A tyrosine flanked by glutamates and lysines sits on the helical face of the target, a glyoxalase from Sphingobacteriaceae. A 93-residue minibinder is modelled with two helices lying against this face.

Target sequence: MTNRDQEIQKLRPGITFGEIPQPLEQFQEVLRQVLKLQNDVLVQTSIHFLENKYKGFSNRDETIKIELFYQTLKKDIPFKKDLIGMIKGLFTSNELDFYLSNQQEINKRLVEFIYKRVVEQL

Starting binder: DDLDFDTEDFDSVVKELRQLFRIMFDAFADILENNPNNDHADEFDKLLMKYLRLLVKFAENKGDPEKVKKYYKQMRKVYRQVKKVLRESAAAQ

Structure prediction before any mutation:
């Protein structure tokens, strides 16, 4: 276990991913904890991006805001990659290995989890 | 699944249609949690995006009964397609 892994583990006590073959359900707990840890960064980055892309975003009607966020998260590749990067950057080495081996499927889940978490805070 | 469009509280109908979107989104997110290799994800995303675009058009045309009925009818068609995809996704294990 690297020094980096040790410091990351301090942010998320109670989960040790790696010595046992991990079912996807255990990895989803890792995702939940990282999403919670990164909540404010995800929200602030999303609002900033959306305000730069759509004039007056924060003052728009709720229906318009949830549509614009959904569309942008699904279709704007730099935005999607930026938010996913904020999550995967906090994986330990073993978590990253699992992520990279399952990246396409985990990214689909990550996008949905990010949307669900952030949309309520716009 | 039939919204009470005949009420006269247009803003309340818009709120119910937004809530329906969230119910559909949460249902699909739950399916993805249980089946990571689901083949319907792209189709579902396209349908939800279409639903939201129609909901925006519906909300923007308050006071135009013909357009409101048109967009509501189109949203109901999309909703039935979403329900079909959700059932197929749940059956795929």
């Amino acid at each position: 276990m690297t020094n980096r892994d040790q410091e990351i583990q301090k942010l998320r006590p109670g989960i040790t991913f790696g010595e046992i073959p991990q079912p996807l359900e255990q990895f989803q707990e890792v995702l939940r904890q990282v999403l919670k840890l990164q909540n404010d960064v995800l929200v602030q980055t999303s609002i900033h991006f959306l305000e730069n892309k759509y004039k007056g975003f924060s003052n728009r009607d709720e229906t318009i805001k949830i549509e614009l966020f959904y569309q942008t998260l699904k279709k704007d590749i730099p935005f999607k990659k930026d938010l996913i990067g904020m999550i995967k950057g906090l994986f330990t080495s073993n978590e990253l290995d699992f992520y990279l081996s399952n990246q396409q499927e985990i990214n689909k889940r990550l996008v949905e989890f990010i949307y669900k978490r952030v949309v309520e805070q716009l | 699944d039939d919204l009470d469009f005949d009420t006269e509280d247009f803003d309340s109908v818009v709120k119910e249609l937004r809530q329906l979107f969230r119910i559909m989104f949460d249902a699909f997110a739950d399916i993805l949690e249980n089946n990571p290799n689901n083949d319907h994800a792209d189709e579902f995303d396209k349908l939800l995006m279409k639903y939201l675009r129609l909901l925006v058009k519906f909300a923007e045309n308050k006071g135009d009964p013909e357009k409101v009925k048109k967009y509501y009818k189109q949203m109901r068609k999309v909703y039935r397609q979403v329900k079909k995809v959700l059932r197929e996704s749940a059956a795929a294990q």

All structures and changes in binding described here are computed, and none is confirmed by measurement. Initially, binder helices 1 and 2 both meet that tyrosine, target Y70. Mutations are always in the binder, and each mutant is built from and compared with the current lead, the best design up to that point.

## Mutant 1

With N to V at position 34 and E to M at position 60, the mutant is predicted to be a better binder than the starting design. Position 34, in helix 1, has no stable target contact before or after. In helix 2, E60 only grazes target I64, whereas M60 rests against it. That nonpolar pairing is a plausible cause, although neither mutation is tested alone. Both are carried forward.

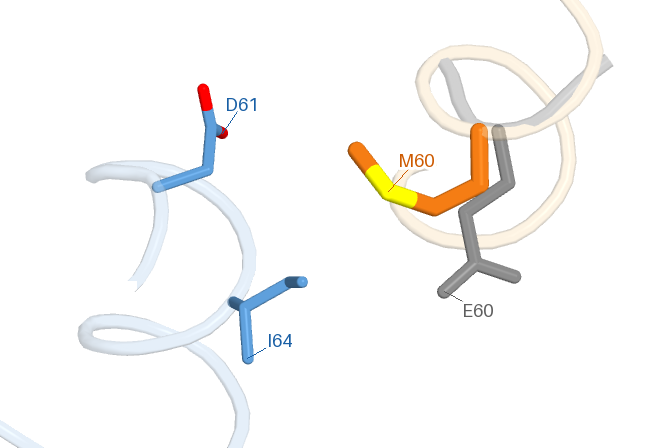
E to M at position 60 near target D61 and I64, with the old side chain gray, the new one orange and target residues blue. Dashes in these pictures mark polar contacts in a single prediction; a bond that most other predictions lack is treated as absent in the text.

## Mutant 2

The computed effect of M to Y at position 49 is a large reduction in binding. From helix 2, M49 lies against target Y70, K74 and K75. The tyrosine keeps Y70 and hydrogen-bonds to target Q71 but leaves both lysines, while binder L48 loses Y70. A rigid ring may fit here less well than flexible methionine, which is retained.

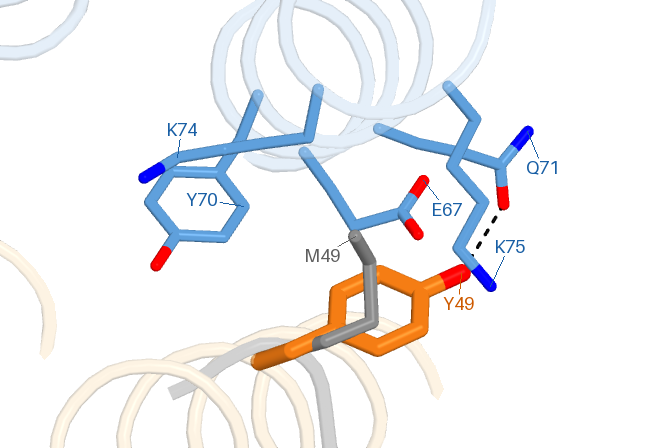
M to Y at position 49, with target E67, Y70, Q71, K74 and K75.

## Mutant 3

Changing R to E at position 18 and F to L at position 21 would probably compromise binding severely. In the current lead, helix 1 residue R18 forms a salt bridge with target E62 and a hydrogen bond with T63, while binder F21 contacts target Y70 and Y115. The mutant cannot be placed reliably. Repulsion from E62 and loss of the aromatic ring are both possible causes, and neither mutation is kept.

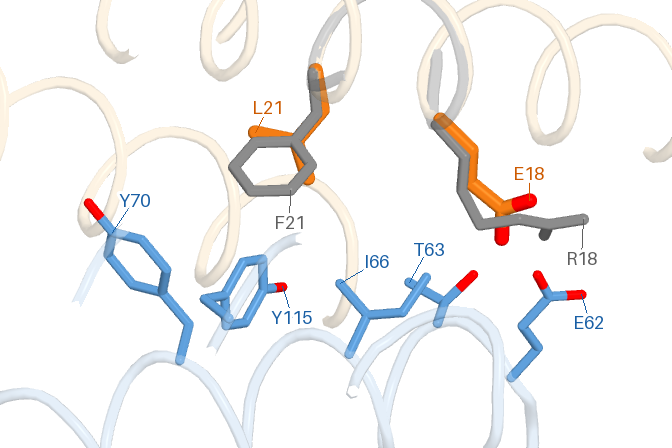
R to E at position 18 and F to L at position 21, laid onto the current lead's pose, with target E62, T63, I66, Y70 and Y115.

## Mutant 4

One would expect the mutant with F to H at position 21, E to V at position 33 and A to G at position 41 to bind far more weakly. Its placement is uncertain. Histidine makes position 21 more polar, and valine cannot form the salt bridges of E33 with target R32 and R109. Binder A41 has no lasting target contact, but glycine could destabilize helix 2. These effects cannot be separated, and all three mutations are dropped.

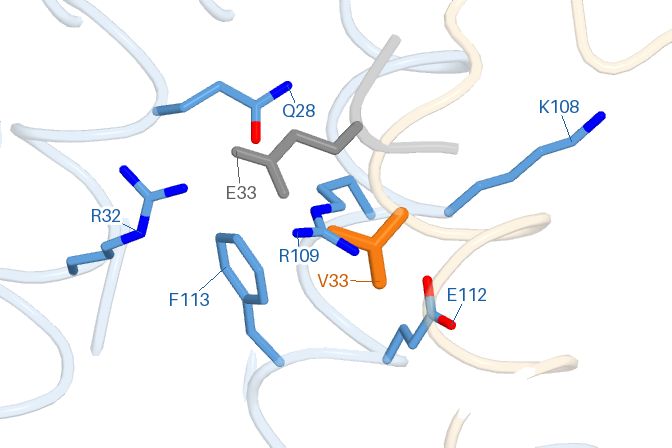
E to V at position 33, laid onto the current lead's pose, with target Q28, R32, K108, R109, E112 and F113.

## Mutant 5

With L to Y at position 55, the interface is predicted to become much weaker. L55, in helix 2, sits against target T63, and the mutant yields no dependable bound structure. The likely inference is that this spot cannot accommodate a long, polar-tipped ring. Leucine stays.

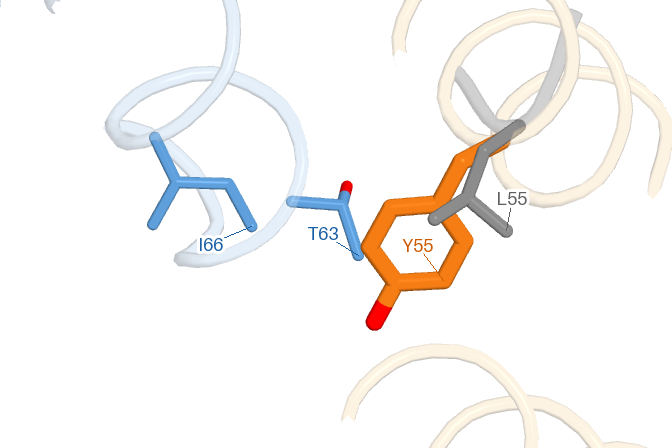
L to Y at position 55, with target T63 and I66.

## Mutant 6

Introduced together, F to Y at position 21, F to L at position 28 and L to M at position 48 greatly impair modelled binding. Binder F21 and L48 both touch target Y70 in the current lead, whereas F28 makes no consistent contact. An added hydroxyl or a longer chain might disturb the fit around Y70, but without a trustworthy mutant complex the cause is unresolved. None is kept.

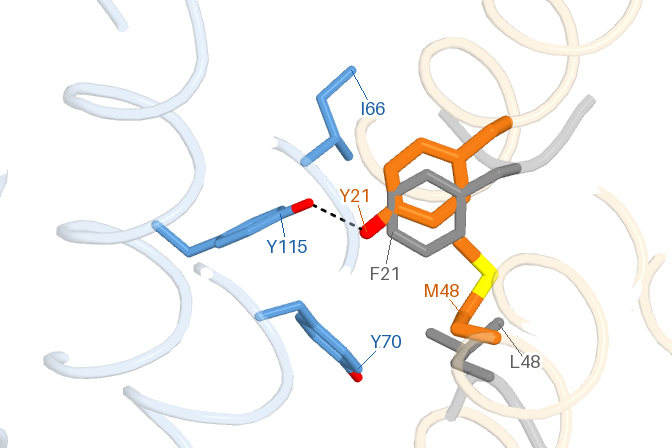
F to Y at position 21 and L to M at position 48, with target I66, Y70 and Y115.

## Mutant 7

The mutant with L to K at position 55 and M to F at position 60 is predicted to be a far worse binder than the current lead. The original side chains meet target T63 and I64, respectively, and the new contacts cannot be assigned with confidence. Together with mutant 5, this suggests that position 55 tolerates long or polar replacements poorly, although F60 may contribute. Both mutations are discarded.

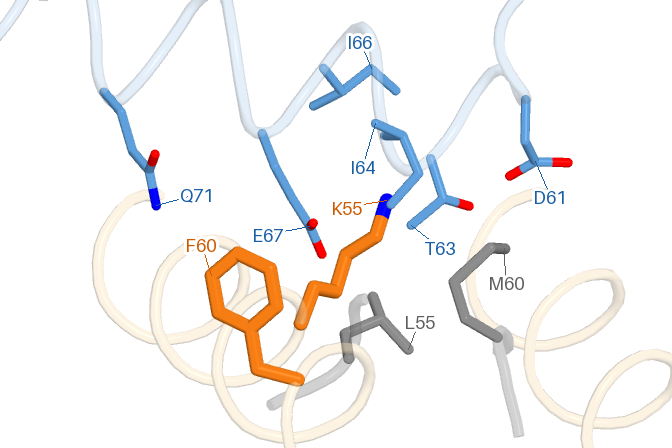
L to K at position 55 and M to F at position 60, with target D61, T63, I64, I66, E67 and Q71.

## Mutant 8

The predicted effect of L to I at position 52 is a reduction in binding. From helix 2, leucine reaches target I66, E67 and Y70, but isoleucine misses Y70. The two are similar in size and hydrophobicity, so branching nearer the backbone probably spoils the fit. L52 is retained.

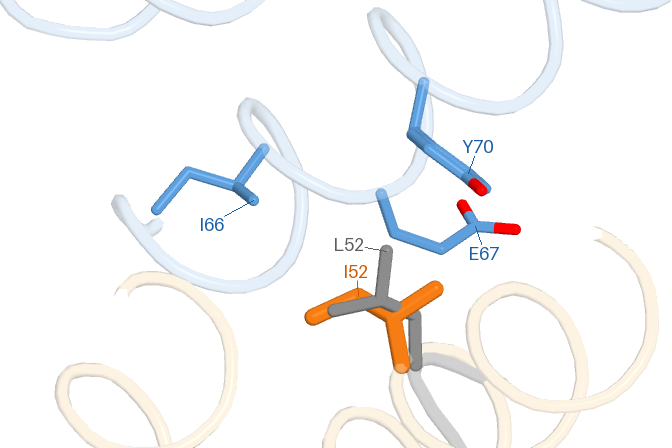
L to I at position 52, with target I66, E67 and Y70.

## Mutant 9

Changing R to Y at position 22 is expected to improve binding. This helix 1 position trades a salt bridge with target E120 for contact with V119. Covering a nonpolar side chain with a ring may be worth more than an ion pair that competes with water. The mutant becomes the current lead.

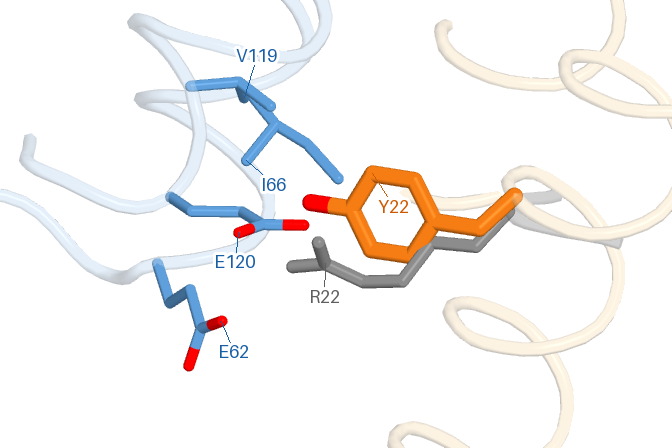
R to Y at position 22, with target E62, I66, V119 and E120.

## Mutant 10

With F to L at position 25, A to V at position 29 and A to V at position 59, one would expect tighter binding. L25 keeps target Y115 and K116 but gives up Y70 and E112. Where A29 only brushes target R109, V29 engages E112, F113 and K116, and V59 gives helix 2 a new contact with target T63.

Nearby, binder F21 shifts from target Y70 to I66 and binder D26 gains target K116, while binder E33 and N37 lose contacts with target Q28 and E105, respectively. The valines may fill space that alanine leaves empty, but no single mutation can be credited. All three are carried forward.

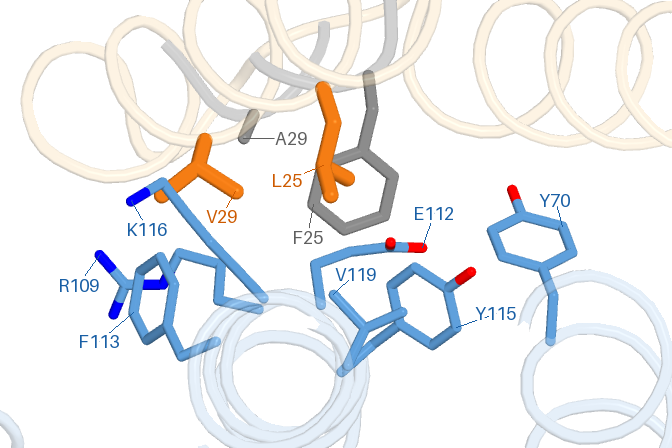
F to L at position 25 and A to V at position 29, with target Y70, R109, E112, F113, Y115, K116 and V119.

## Mutant 11

With D to E at position 45, the modelled interface becomes neither clearly stronger nor weaker. The longer acid, in helix 2, keeps the salt bridge with target K74 and remains near the like-charged E112. The hydrogen bonds to target Y70 disappear, as does the contact of binder L48 with that ring. New packing against K74 may compensate. D45 stays.

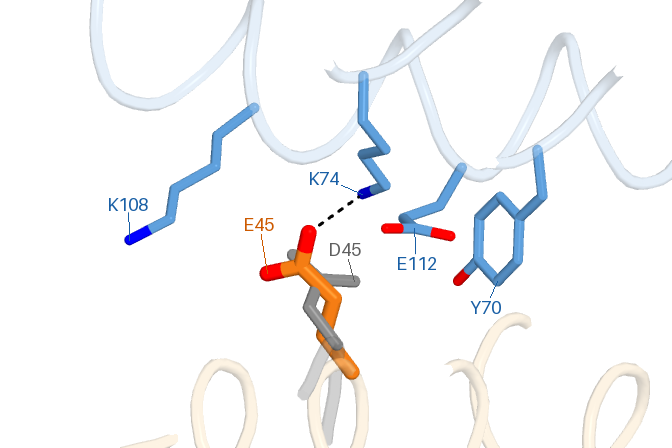
D to E at position 45, with target Y70, K74, K108 and E112.

## Mutant 12

When introduced into the current lead, F to W at position 21 and V to I at position 29 impair predicted binding. W21 adds target Y70 to I66 and Y115, and I29 keeps the partners of valine. However, binder R18 no longer lies against target T63, and binder L25 and D26 lose their packing with target K116. The extra bulk may displace helix 1. Neither mutation is kept.

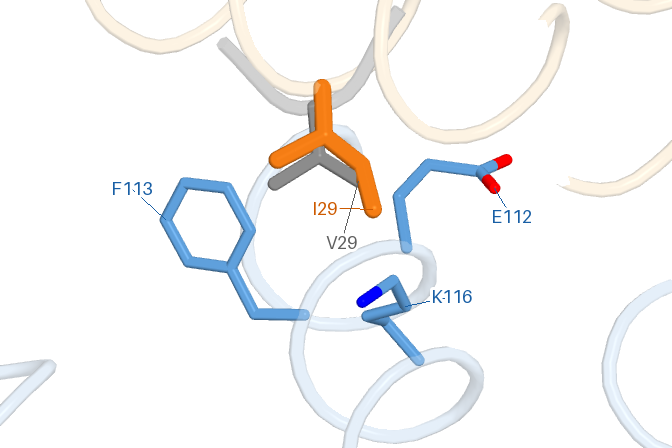
V to I at position 29, with target E112, F113 and K116.

## Mutant 13

The mutant with P to L at position 36 is predicted to be about as good a binder as the current lead. Either loop residue contacts target L24 and R109. Backbone hydrogen bonds to R109 appear from binder L36 and N35, and binder D45 gains packing with target K74. The added contacts bring no evident benefit, perhaps because the loop loses the rigidity of proline. P36 is retained.

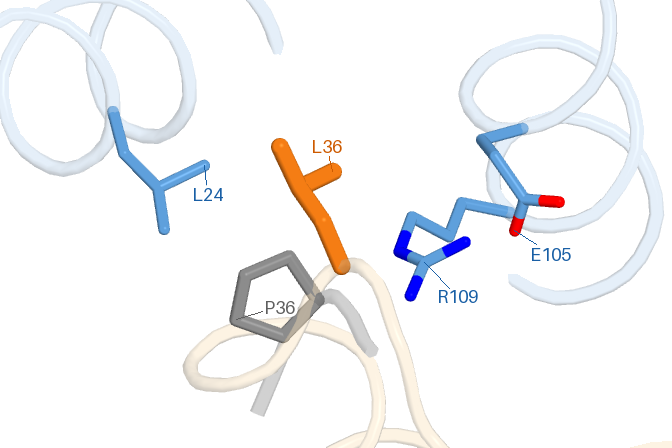
P to L at position 36, with target L24, E105 and R109.

## Mutant 14

The computed effect of L to M at position 25, L to F at position 32 and P to L at position 36 is reduced binding. M25 still meets target Y115 and K116, and F32 still meets target R109, E112 and F113. The loop hydrogen bonds recur and binder M49 gains target K74, while binder D26 loses packing with target K116.

Because L36 alone is neutral, the cost probably involves position 25 or 32, though the contacts do not clearly explain it. The current lead is unchanged.

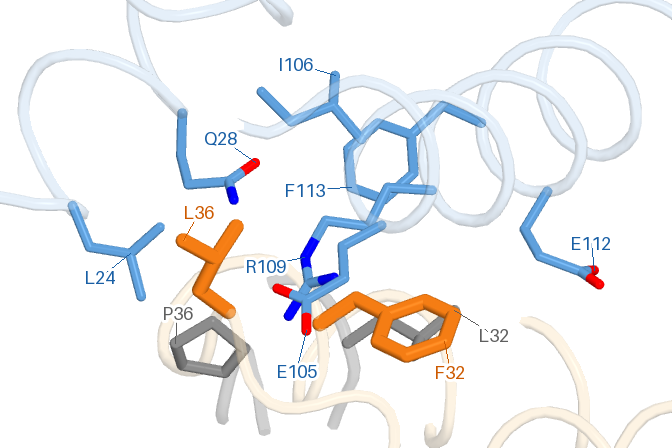
P to L at position 36 and L to F at position 32, with target L24, Q28, E105, I106, R109, E112 and F113.

## Mutant 15

Changing F to Y at position 28 is predicted to leave binding essentially untouched. This helix 1 ring now contacts target E112, and tyrosine does the same. Its hydroxyl finds no hydrogen-bonding partner on the target and apparently adds little. F28 stays.

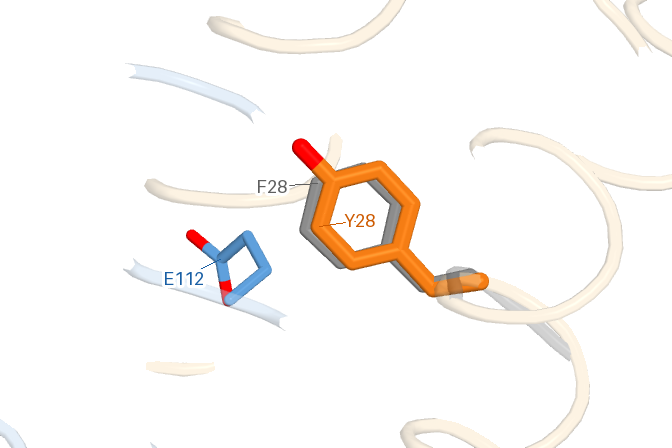
F to Y at position 28, with target E112.

## Mutant 16

With E to D at position 33, one would expect binding about as tight as that of the current lead. The shorter acid preserves the salt bridge with target R32 and the contact with F113, and adds a hydrogen bond to Q28. Charge seems to matter more here than length. E33 is retained.

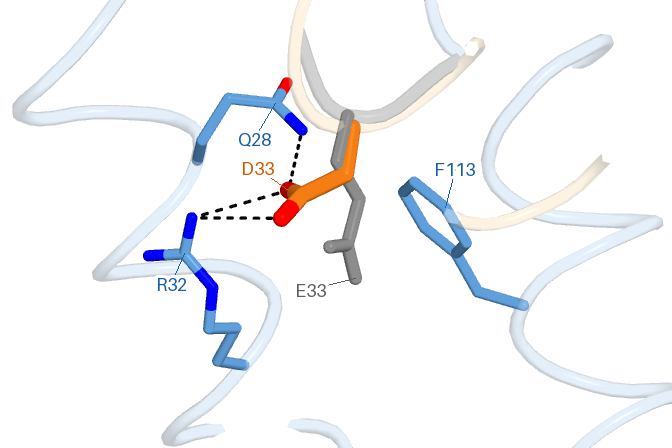
E to D at position 33, with target Q28, R32 and F113.

## Final design

The best design is mutant 10, predicted to bind far better than the start. It carries Y22, L25, V29, V34, V59 and M60, although neither V34 nor M60 is among its final interface contacts.

Final sequence: DDLDFDTEDFDSVVKELRQLFYIMLDAFVDILEVNPNNDHADEFDKLLMKYLRLLVKFVMNKGDPEKVKKYYKQMRKVYRQVKKVLRESAAAQ

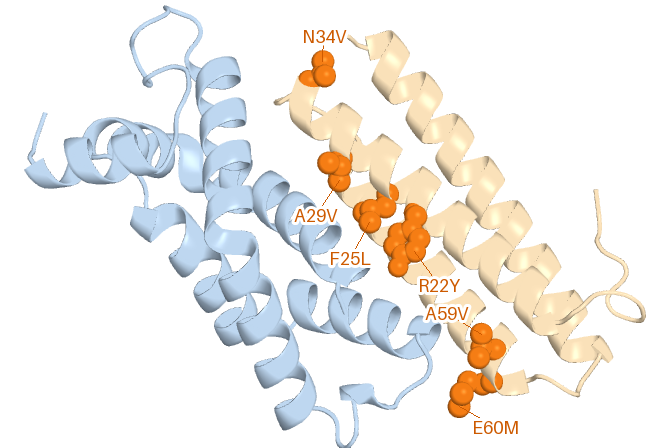
The final complex, with the target pale blue, the binder pale orange and side chains that differ from the start as orange spheres.

## What the target wants

The predictions favor closely fitted nonpolar side chains on both binder helices. On helix 1, this means F21 against target I66 and Y115, an aromatic residue at position 22 against target V119, and aliphatic L25, V29 and L32 along the target helix from R109 to K116. On helix 2, L48, flexible M49 and L52 gather around target Y70, while L55, V56 and V59 cover target T63.

The favored design also pairs binder R18 with target E62, and acids at binder positions 33 and 45 with target R32 and K74, respectively. Either acid serves at those positions, just as position 28 accepts F or Y and position 36 accepts P or L.

The clearest things to avoid are tyrosine at position 49 or 55 and isoleucine at position 52. Combined mutations argue, less directly, against reversing the charge at position 18, replacing F21, placing lysine at position 55, or enlarging V29 or L32. Overall, predicted binding appears to follow side-chain fit more closely than added bulk or extra hydrogen bonds.